# Reshaping a nanobody interface with a bacterial MarR family protein

## The starting design

The starting design is a 119-residue nanobody that lays its CDR3 loop along a strand of the target, a bacterial MarR family protein, and covers the neighbouring C-terminal helix. All structures and outcomes here are computed, and none has been confirmed by experiment.

Target sequence: MPTEIRIKRIYEEPDSDDGHRVLVDRLWPRGMSKAVAQVDLWLKEFAPSTELRKWFHADSTDYEEFVNRYQRELEAHRSEIEQTVAAMTQPTITLVTAVKNPQRSHVPVLKQFLINLILAD

Starting nanobody: EVQLVESGGGLVKPGGSLRLSCAASGFTSSNPPSAWFRQAPGKEREFVSKIETEENIYYADSVKGRFTISRDNAKNSLYLQMNSLRAEDTAVYYCARADDDGITVRFIWGQGTLVTVSS

Predicted structure:
Amino acid sequence: MPTEIRIKRIYEEPDSDDGHRVLVDRLWPRGMSKAVAQVDLWLKEFAPSTELRKWFHADSTDYEEFVNRYQRELEAHRSEIEQTVAAMTQPTITLVTAVKNPQRSHVPVLKQFLINLILAD
Amino acid sequence: EVQLVESGGGLVKPGGSLRLSCAASGFTSSNPPSAWFRQAPGKEREFVSKIETEENIYYADSVKGRFTISRDNAKNSLYLQMNSLRAEDTAVYYCARADDDGITVRFIWGQGTLVTVSS
């Protein structure tokens, strides 16, 4: 089980202490080569669905409803997420994203889901 | 430095009660998600109870109705009231806390306190 979760923008320099580097965006970051990004795992299926992203982008300012809907999407994949995390052998998981403002994105929701998952099992 | 220290374990007869305490120091967060786990000899560590918020409290089925988790944020302490104890509750009990500074989450565990339920 991991003992640490980090959040980084994918444009920050990779650190040898990052452990498993997990891309949590649905699309590959523009202008970033795979060799430079050093992503160990791309979990695009656990990013918000295309439908949810389109709904939120369509002039929605209701971040709270986005959070609720994304939480339901994550719960539907709980077993897959648990198995993925259990297969990680390094103590640190680093969530990487291209989003400019991670605080108002899907990343805090995924982070909290992982915290609760780790503290439940 | 960040530390969790459990206390209150001991030997108790079946049907008895114990109250475990977990004192936290060095944490900067005000109300982190906190949990109790236990590990019996030869078994894997298992979930006992979790408090995410005062309104979001969870229990494993095996302890529901007998154990009560609570916390005192002013004293930075987590508690587990254990009633109607059974032999299968014998284990080392660990508290755990997620310390989130906004960029990095660290999962902190205590050293454990032994609870023995035996005639």

Residues are numbered sequentially along each chain, not by an antibody scheme. Binder Ile103, Val105 and Phe107 pair backbone to backbone with target Ile7, Ile5 and Thr3, respectively. The Phe107 ring sits among target Thr3, Ile5, Ile115, Ile118 and Leu119, while binder Asp100 and Arg106 form salt bridges with target Lys111 and Glu4. Outside CDR3, binder Pro33, Phe37 and Phe47 rest against target Ile115, Leu119 and Ala120, and binder Lys50 and Glu52 hydrogen bond to target Asn116.

## The CDR3 strand

At first pass, I103N+R106E seems neutral for predicted binding, and the starting design remains the template, the best design so far. Binder Asn103 keeps the backbone bond to target Ile7, while Glu106 gives up the salt bridge to target Glu4 and only grazes Thr3. That bridge appears dispensable, at least in this combination.

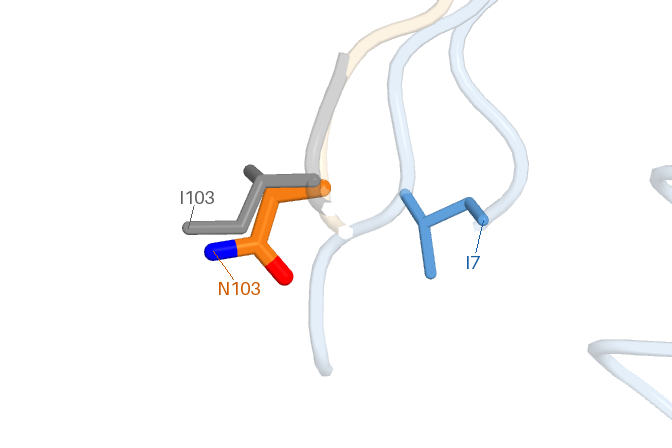
I103N beside target Ile7, with the old side chain in gray, the new one in orange and the target in blue. Only one of the repeated predictions is pictured each time, with dashes for its possible hydrogen bonds; only those that persist from model to model count as bonds in the text.

Versus the template, the V105F variant is predicted to be a far weaker binder. Binder Val105 fits against target Lys111 and Ile115, whereas with phenylalanine the nanobody cannot be placed reliably. The ring is probably too large for the space between strand and helix.

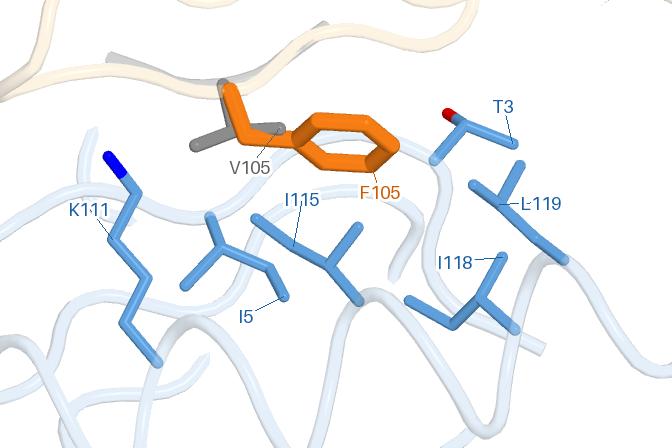
V105F among target Thr3, Ile5, Lys111, Ile115, Ile118 and Leu119.

With V105A introduced, the predicted affinity rises, and this variant becomes the template. Alanine keeps the backbone bond to target Ile5 and still touches Ile115, but no longer Lys111. The backbone of binder Ile103 gains a hydrogen bond to that lysine, and binder Phe37 and Thr104 reach target Met1 and Arg6, although binder Glu52 loses its hydrogen bond to target Asn116. A smaller side chain may let the loop settle closer.

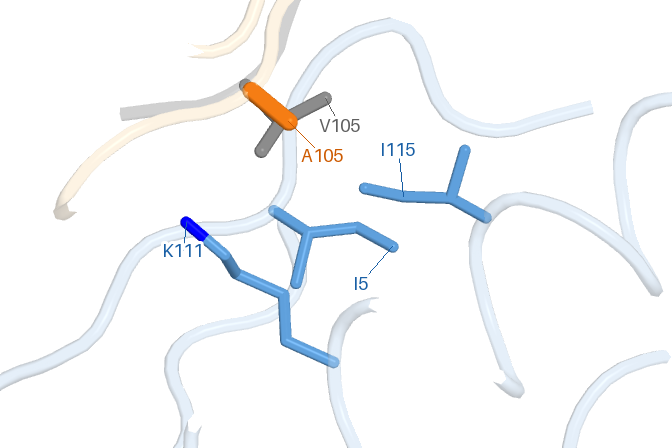
V105A with target Ile5, Lys111 and Ile115.

## CDR1 and CDR3 along the strand and helix

P32G seems to help modelled binding and is carried forward. Neither proline nor glycine at this CDR1 position makes lasting contact with the target, so contacts do not explain the gain. Added backbone freedom is one possibility.

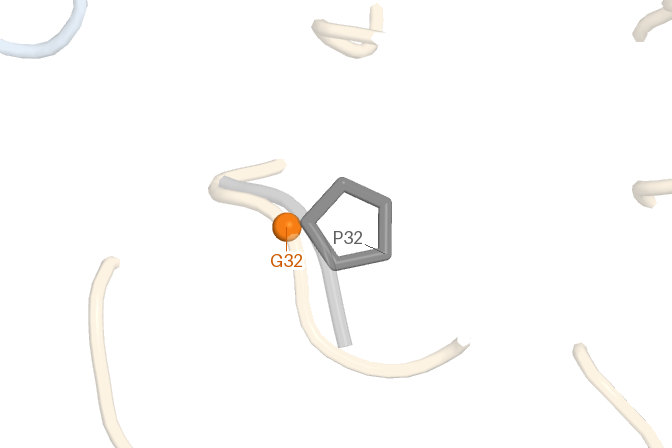
P32G, with no target residue near enough to be drawn.

Compared with the template, P33L+I103L+A105L is expected to bind far more weakly. In the template, binder Pro33 and Ala105 touch target Leu119 and Ile115, and binder Ile103 pairs with the strand, but the variant has no dependable bound arrangement. Crowding at position 105 would agree with V105F, though the three changes are not separated.

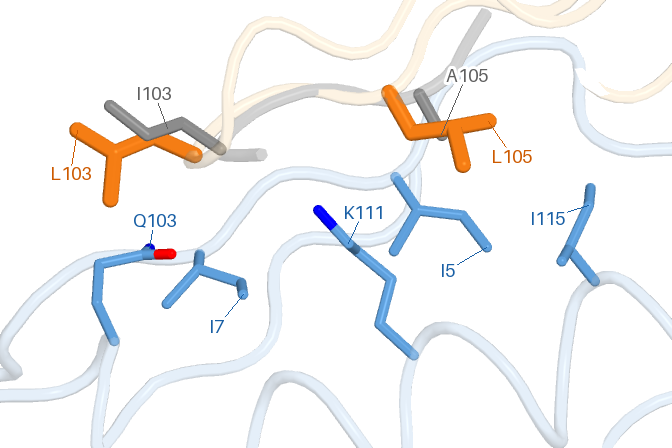
I103L+A105L with target Ile5, Ile7, Gln103, Lys111 and Ile115.

With I103T introduced, the computed affinity holds steady, and the template stays. Threonine makes the same hydrogen bonds to target Ile7 and Lys111 as isoleucine. These come from the binder's backbone, which probably explains why the side chain matters little.

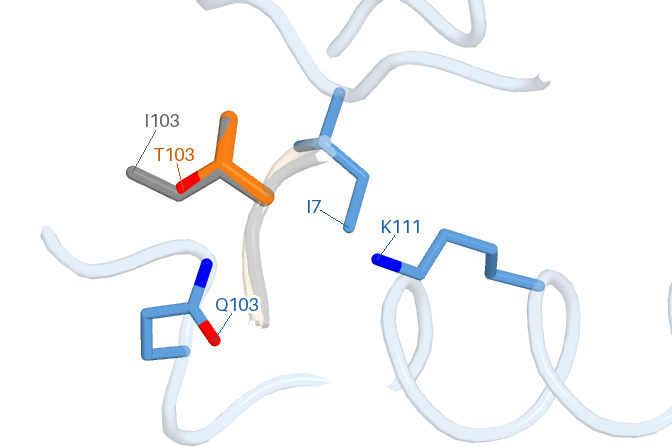
I103T with target Ile7, Gln103 and Lys111.

F107Q seems to hurt predicted binding badly. Glutamine retains the backbone bond to target Thr3 and contact with Leu119, but loses the ring's packing against Thr3, Ile5, Ile115 and Ile118. Binder Phe47 also leaves target Ala120. A flexible polar side chain appears to be a poor filling for this largely hydrophobic pocket.

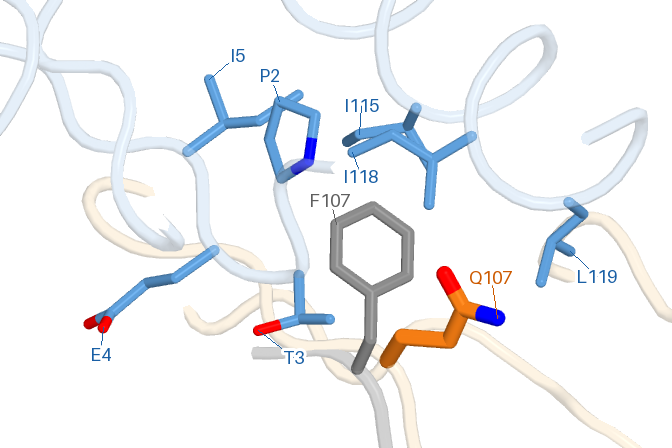
F107Q among target Thr3, Ile5, Ile115, Ile118 and Leu119.

Versus the template, S30I+I103T is predicted to be an equally good binder and is not adopted. Binder position 30 has no persistent target contact as serine or isoleucine, and Thr103 again preserves the backbone bonds to target Ile7 and Lys111.

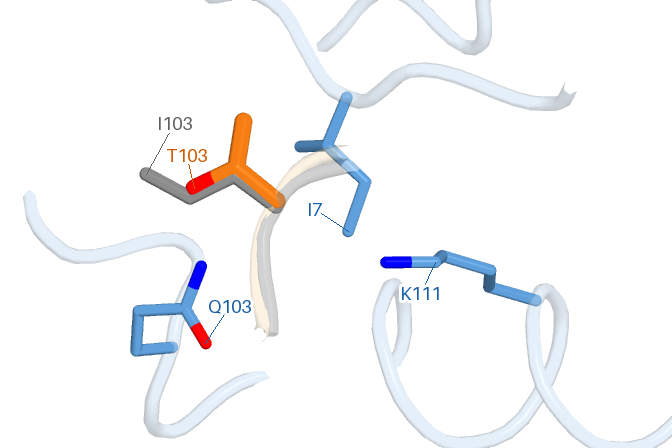
The I103T change beside target Ile7, Gln103 and Lys111.

## The face over the C-terminal helix

With A98G introduced, the modelled affinity falls sharply. Binder Ala98 only brushes target Ile115 and Leu119, and glycine still brushes Leu119, so direct contacts hardly account for the size of the loss. The methyl group may brace the base of CDR3, which glycine would loosen.

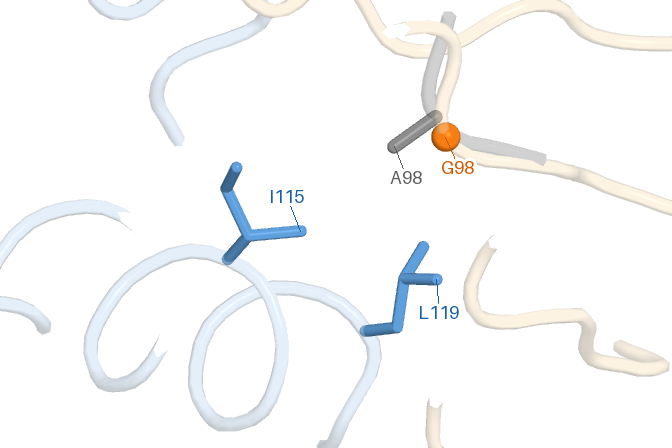
A98G with target Ile115 and Leu119.

E52L seems to hurt predicted binding. Leucine lies against target Asn116 as glutamate does, but binder Pro33 and Lys50 lose their packing against target Leu119. A hydrophobic side chain may suit the polar asparagine less well and unsettle its neighbours.

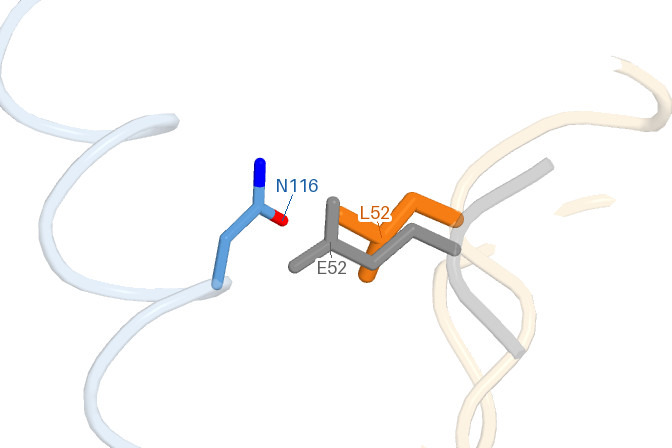
E52L beside target Asn116.

Against the template, S30I+P33V+I103T is predicted to be the stronger binder, and all three changes are kept. Binder Val33 touches both Ile115 and Leu119 of the target, where the template's proline reaches only Leu119. Positions 30 and 103 behave as before. Because S30I+I103T is neutral on the same template, the gain points to P33V, perhaps through fuller coverage of the helix.

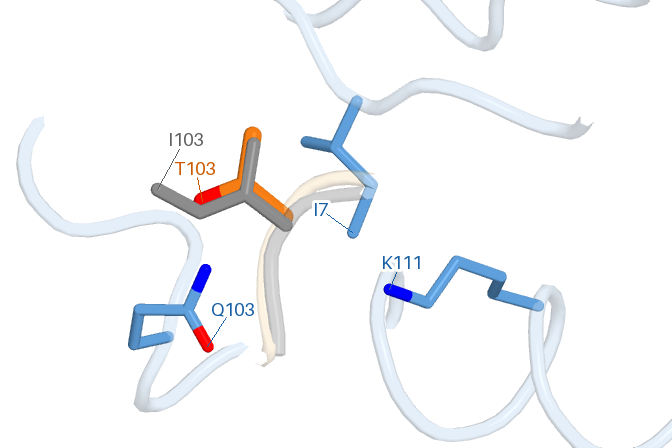
The I103T change of this variant, with target Ile7, Gln103 and Lys111.

With V33T+A96V introduced, the computed affinity rises, giving a new template. Threonine is close to valine in shape but carries a hydroxyl, and binder Thr33 trades contact with target Ile115 for hydrogen bonds to Gln112 and Asn116 while staying against Leu119. Binder Val96 rests on that same leucine, which alanine scarcely reaches. Either change, or both, could supply the gain.

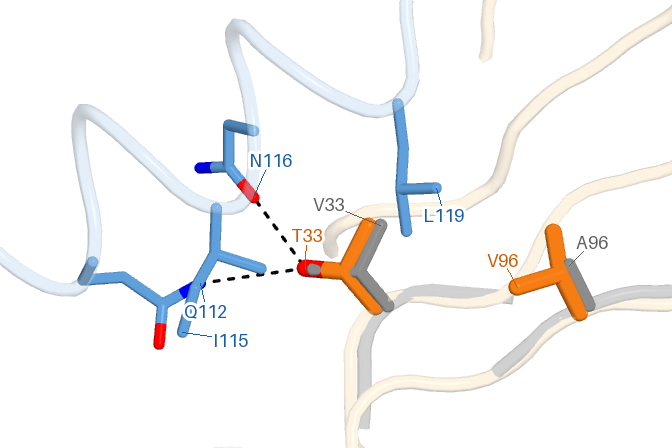
V33T+A96V with target Gln112, Ile115, Asn116 and Leu119.

## The polar edges

T103Y seems neutral for modelled binding, so the template keeps threonine. Tyrosine preserves the backbone pairing with target Ile7 and leans on target Gln103, but the bond to Lys111 is lost. The gain and loss may offset each other, or both may be minor.

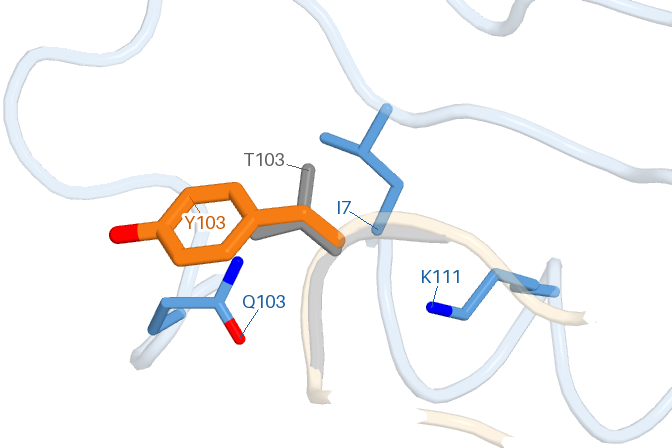
T103Y with target Ile7, Gln103 and Lys111.

Versus the template, the E52R variant is expected to be a far weaker binder. Arginine still touches target Asn116, but binder Lys50 loses its hydrogen bond to the backbone of target Leu119. Reversing the charge near Lys50 may push that lysine aside. Together with E52L, this suggests that glutamate helps hold its neighbours in place.

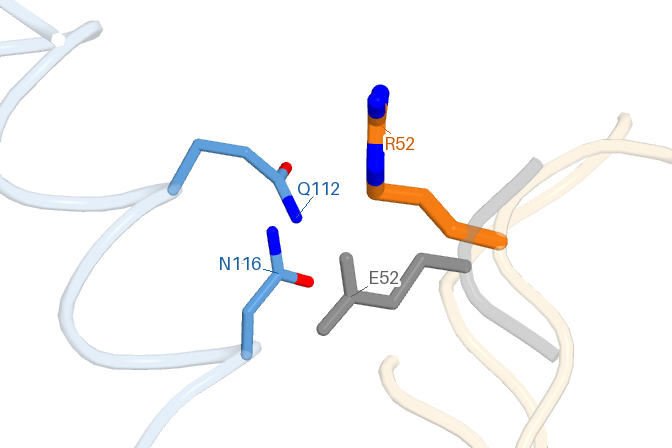
E52R with target Gln112 and Asn116.

## The groove between strand and helix

With F107Y introduced, the predicted affinity falls. Tyrosine keeps most of the ring's contacts, reaches target Met1 and Pro2, and hydrogen bonds to the backbone of Ile115, yet it loses Ile5. The new bond may not repay the cost of burying a hydroxyl and shifting the ring.

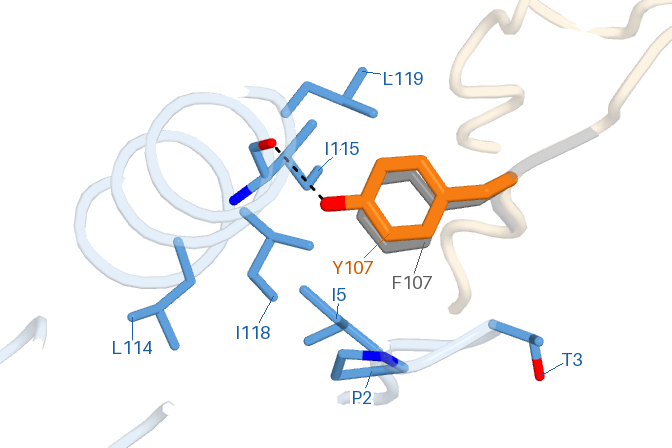
F107Y among target Pro2, Thr3, Ile5, Ile115, Ile118 and Leu119.

T33L+T103D+F107I seems to hurt computed binding severely. Binder Leu33 cannot make threonine's hydrogen bonds to target Gln112 and Asn116, and binder Ile107 falls short of target Ile5, Ile115 and Leu119. Binder Asp103 keeps the strand pairing and bonds to target Gln103 instead of Lys111. The losses at 33 and 107 are plausible causes, but neither is isolated.

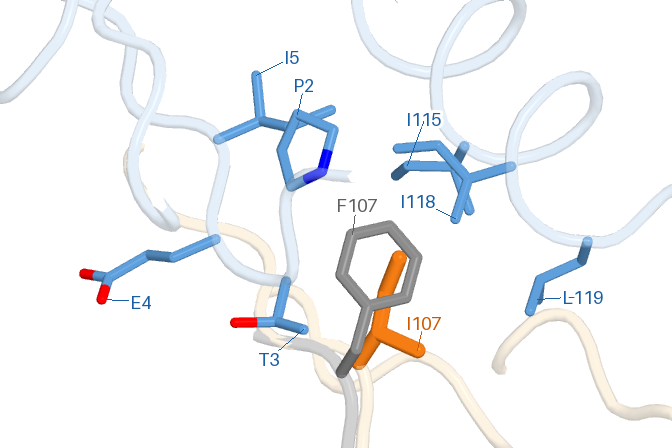
F107I among target Thr3, Ile5, Ile115, Ile118 and Leu119.

Relative to the template, G102I+A105Y+F107L is predicted to bind far more weakly. In the template, the backbone of binder Gly102 bonds to target Lys111, while binder Ala105 and Phe107 face the groove. The variant's placement is too uncertain for its contacts to be read. Tyrosine at 105 fits the earlier pattern of crowding, though the other changes may contribute.

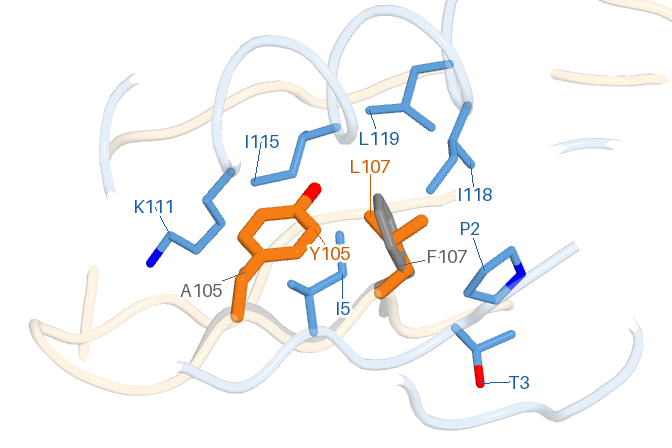
A105Y+F107L with target Thr3, Ile5, Lys111, Ile115, Ile118 and Leu119.

With E52A+T103I+A105V introduced, the modelled affinity falls. Binder Ala52 hardly reaches target Asn116, and binder Thr33 loses its hydrogen bond to that residue. Binder Val105 adds contact with target Ile5 and Lys111, while binder position 103 loses its backbone bond to the lysine. This mirrors V105A, but the loss of Glu52 may matter too.

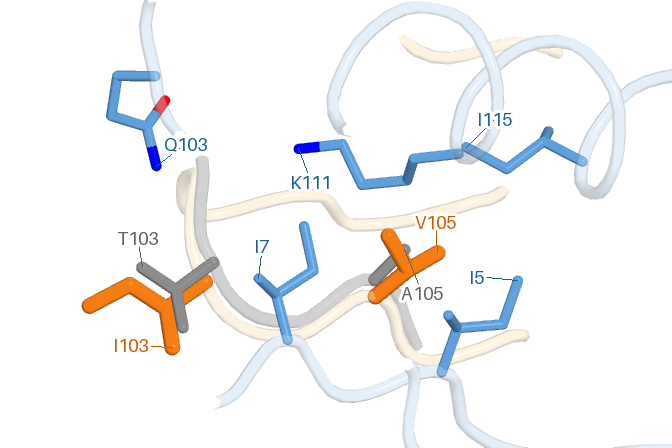
T103I+A105V with target Ile5, Ile7, Gln103, Lys111 and Ile115.

## The complete interface

The best design is the template established by V33T+A96V, which differs from the start by S30I+P32G+P33T+A96V+I103T+V105A. It is predicted to bind far better than the starting nanobody, and its interface is modelled with confidence.

Final nanobody: EVQLVESGGGLVKPGGSLRLSCAASGFTSINGTSAWFRQAPGKEREFVSKIETEENIYYADSVKGRFTISRDNAKNSLYLQMNSLRAEDTAVYYCVRADDDGTTARFIWGQGTLVTVSS

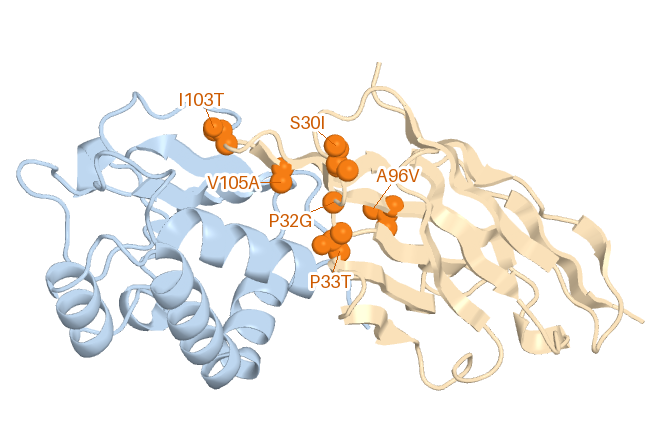
The final complex, with the target in pale blue, the binder in pale orange and side chains that differ from the start as orange spheres.

The predictions favor a binder whose CDR3 backbone pairs with target Thr3, Ile5 and Ile7, with phenylalanine at 107 filling the hydrophobic pocket and a small alanine at 105 against target Ile115. Binder position 103 works mainly through its backbone and accepts isoleucine, threonine or tyrosine.

Over the helix, they favor threonine at binder position 33, bonding to target Gln112 and Asn116, together with valine at 96 against target Leu119. The binder also fares better with Gly32, Ala98 and Glu52, probably in part for indirect reasons. The predictions argue against bulk at 105, a polar group or loss of the ring at 107, glycine at 98, and leucine or especially arginine at 52.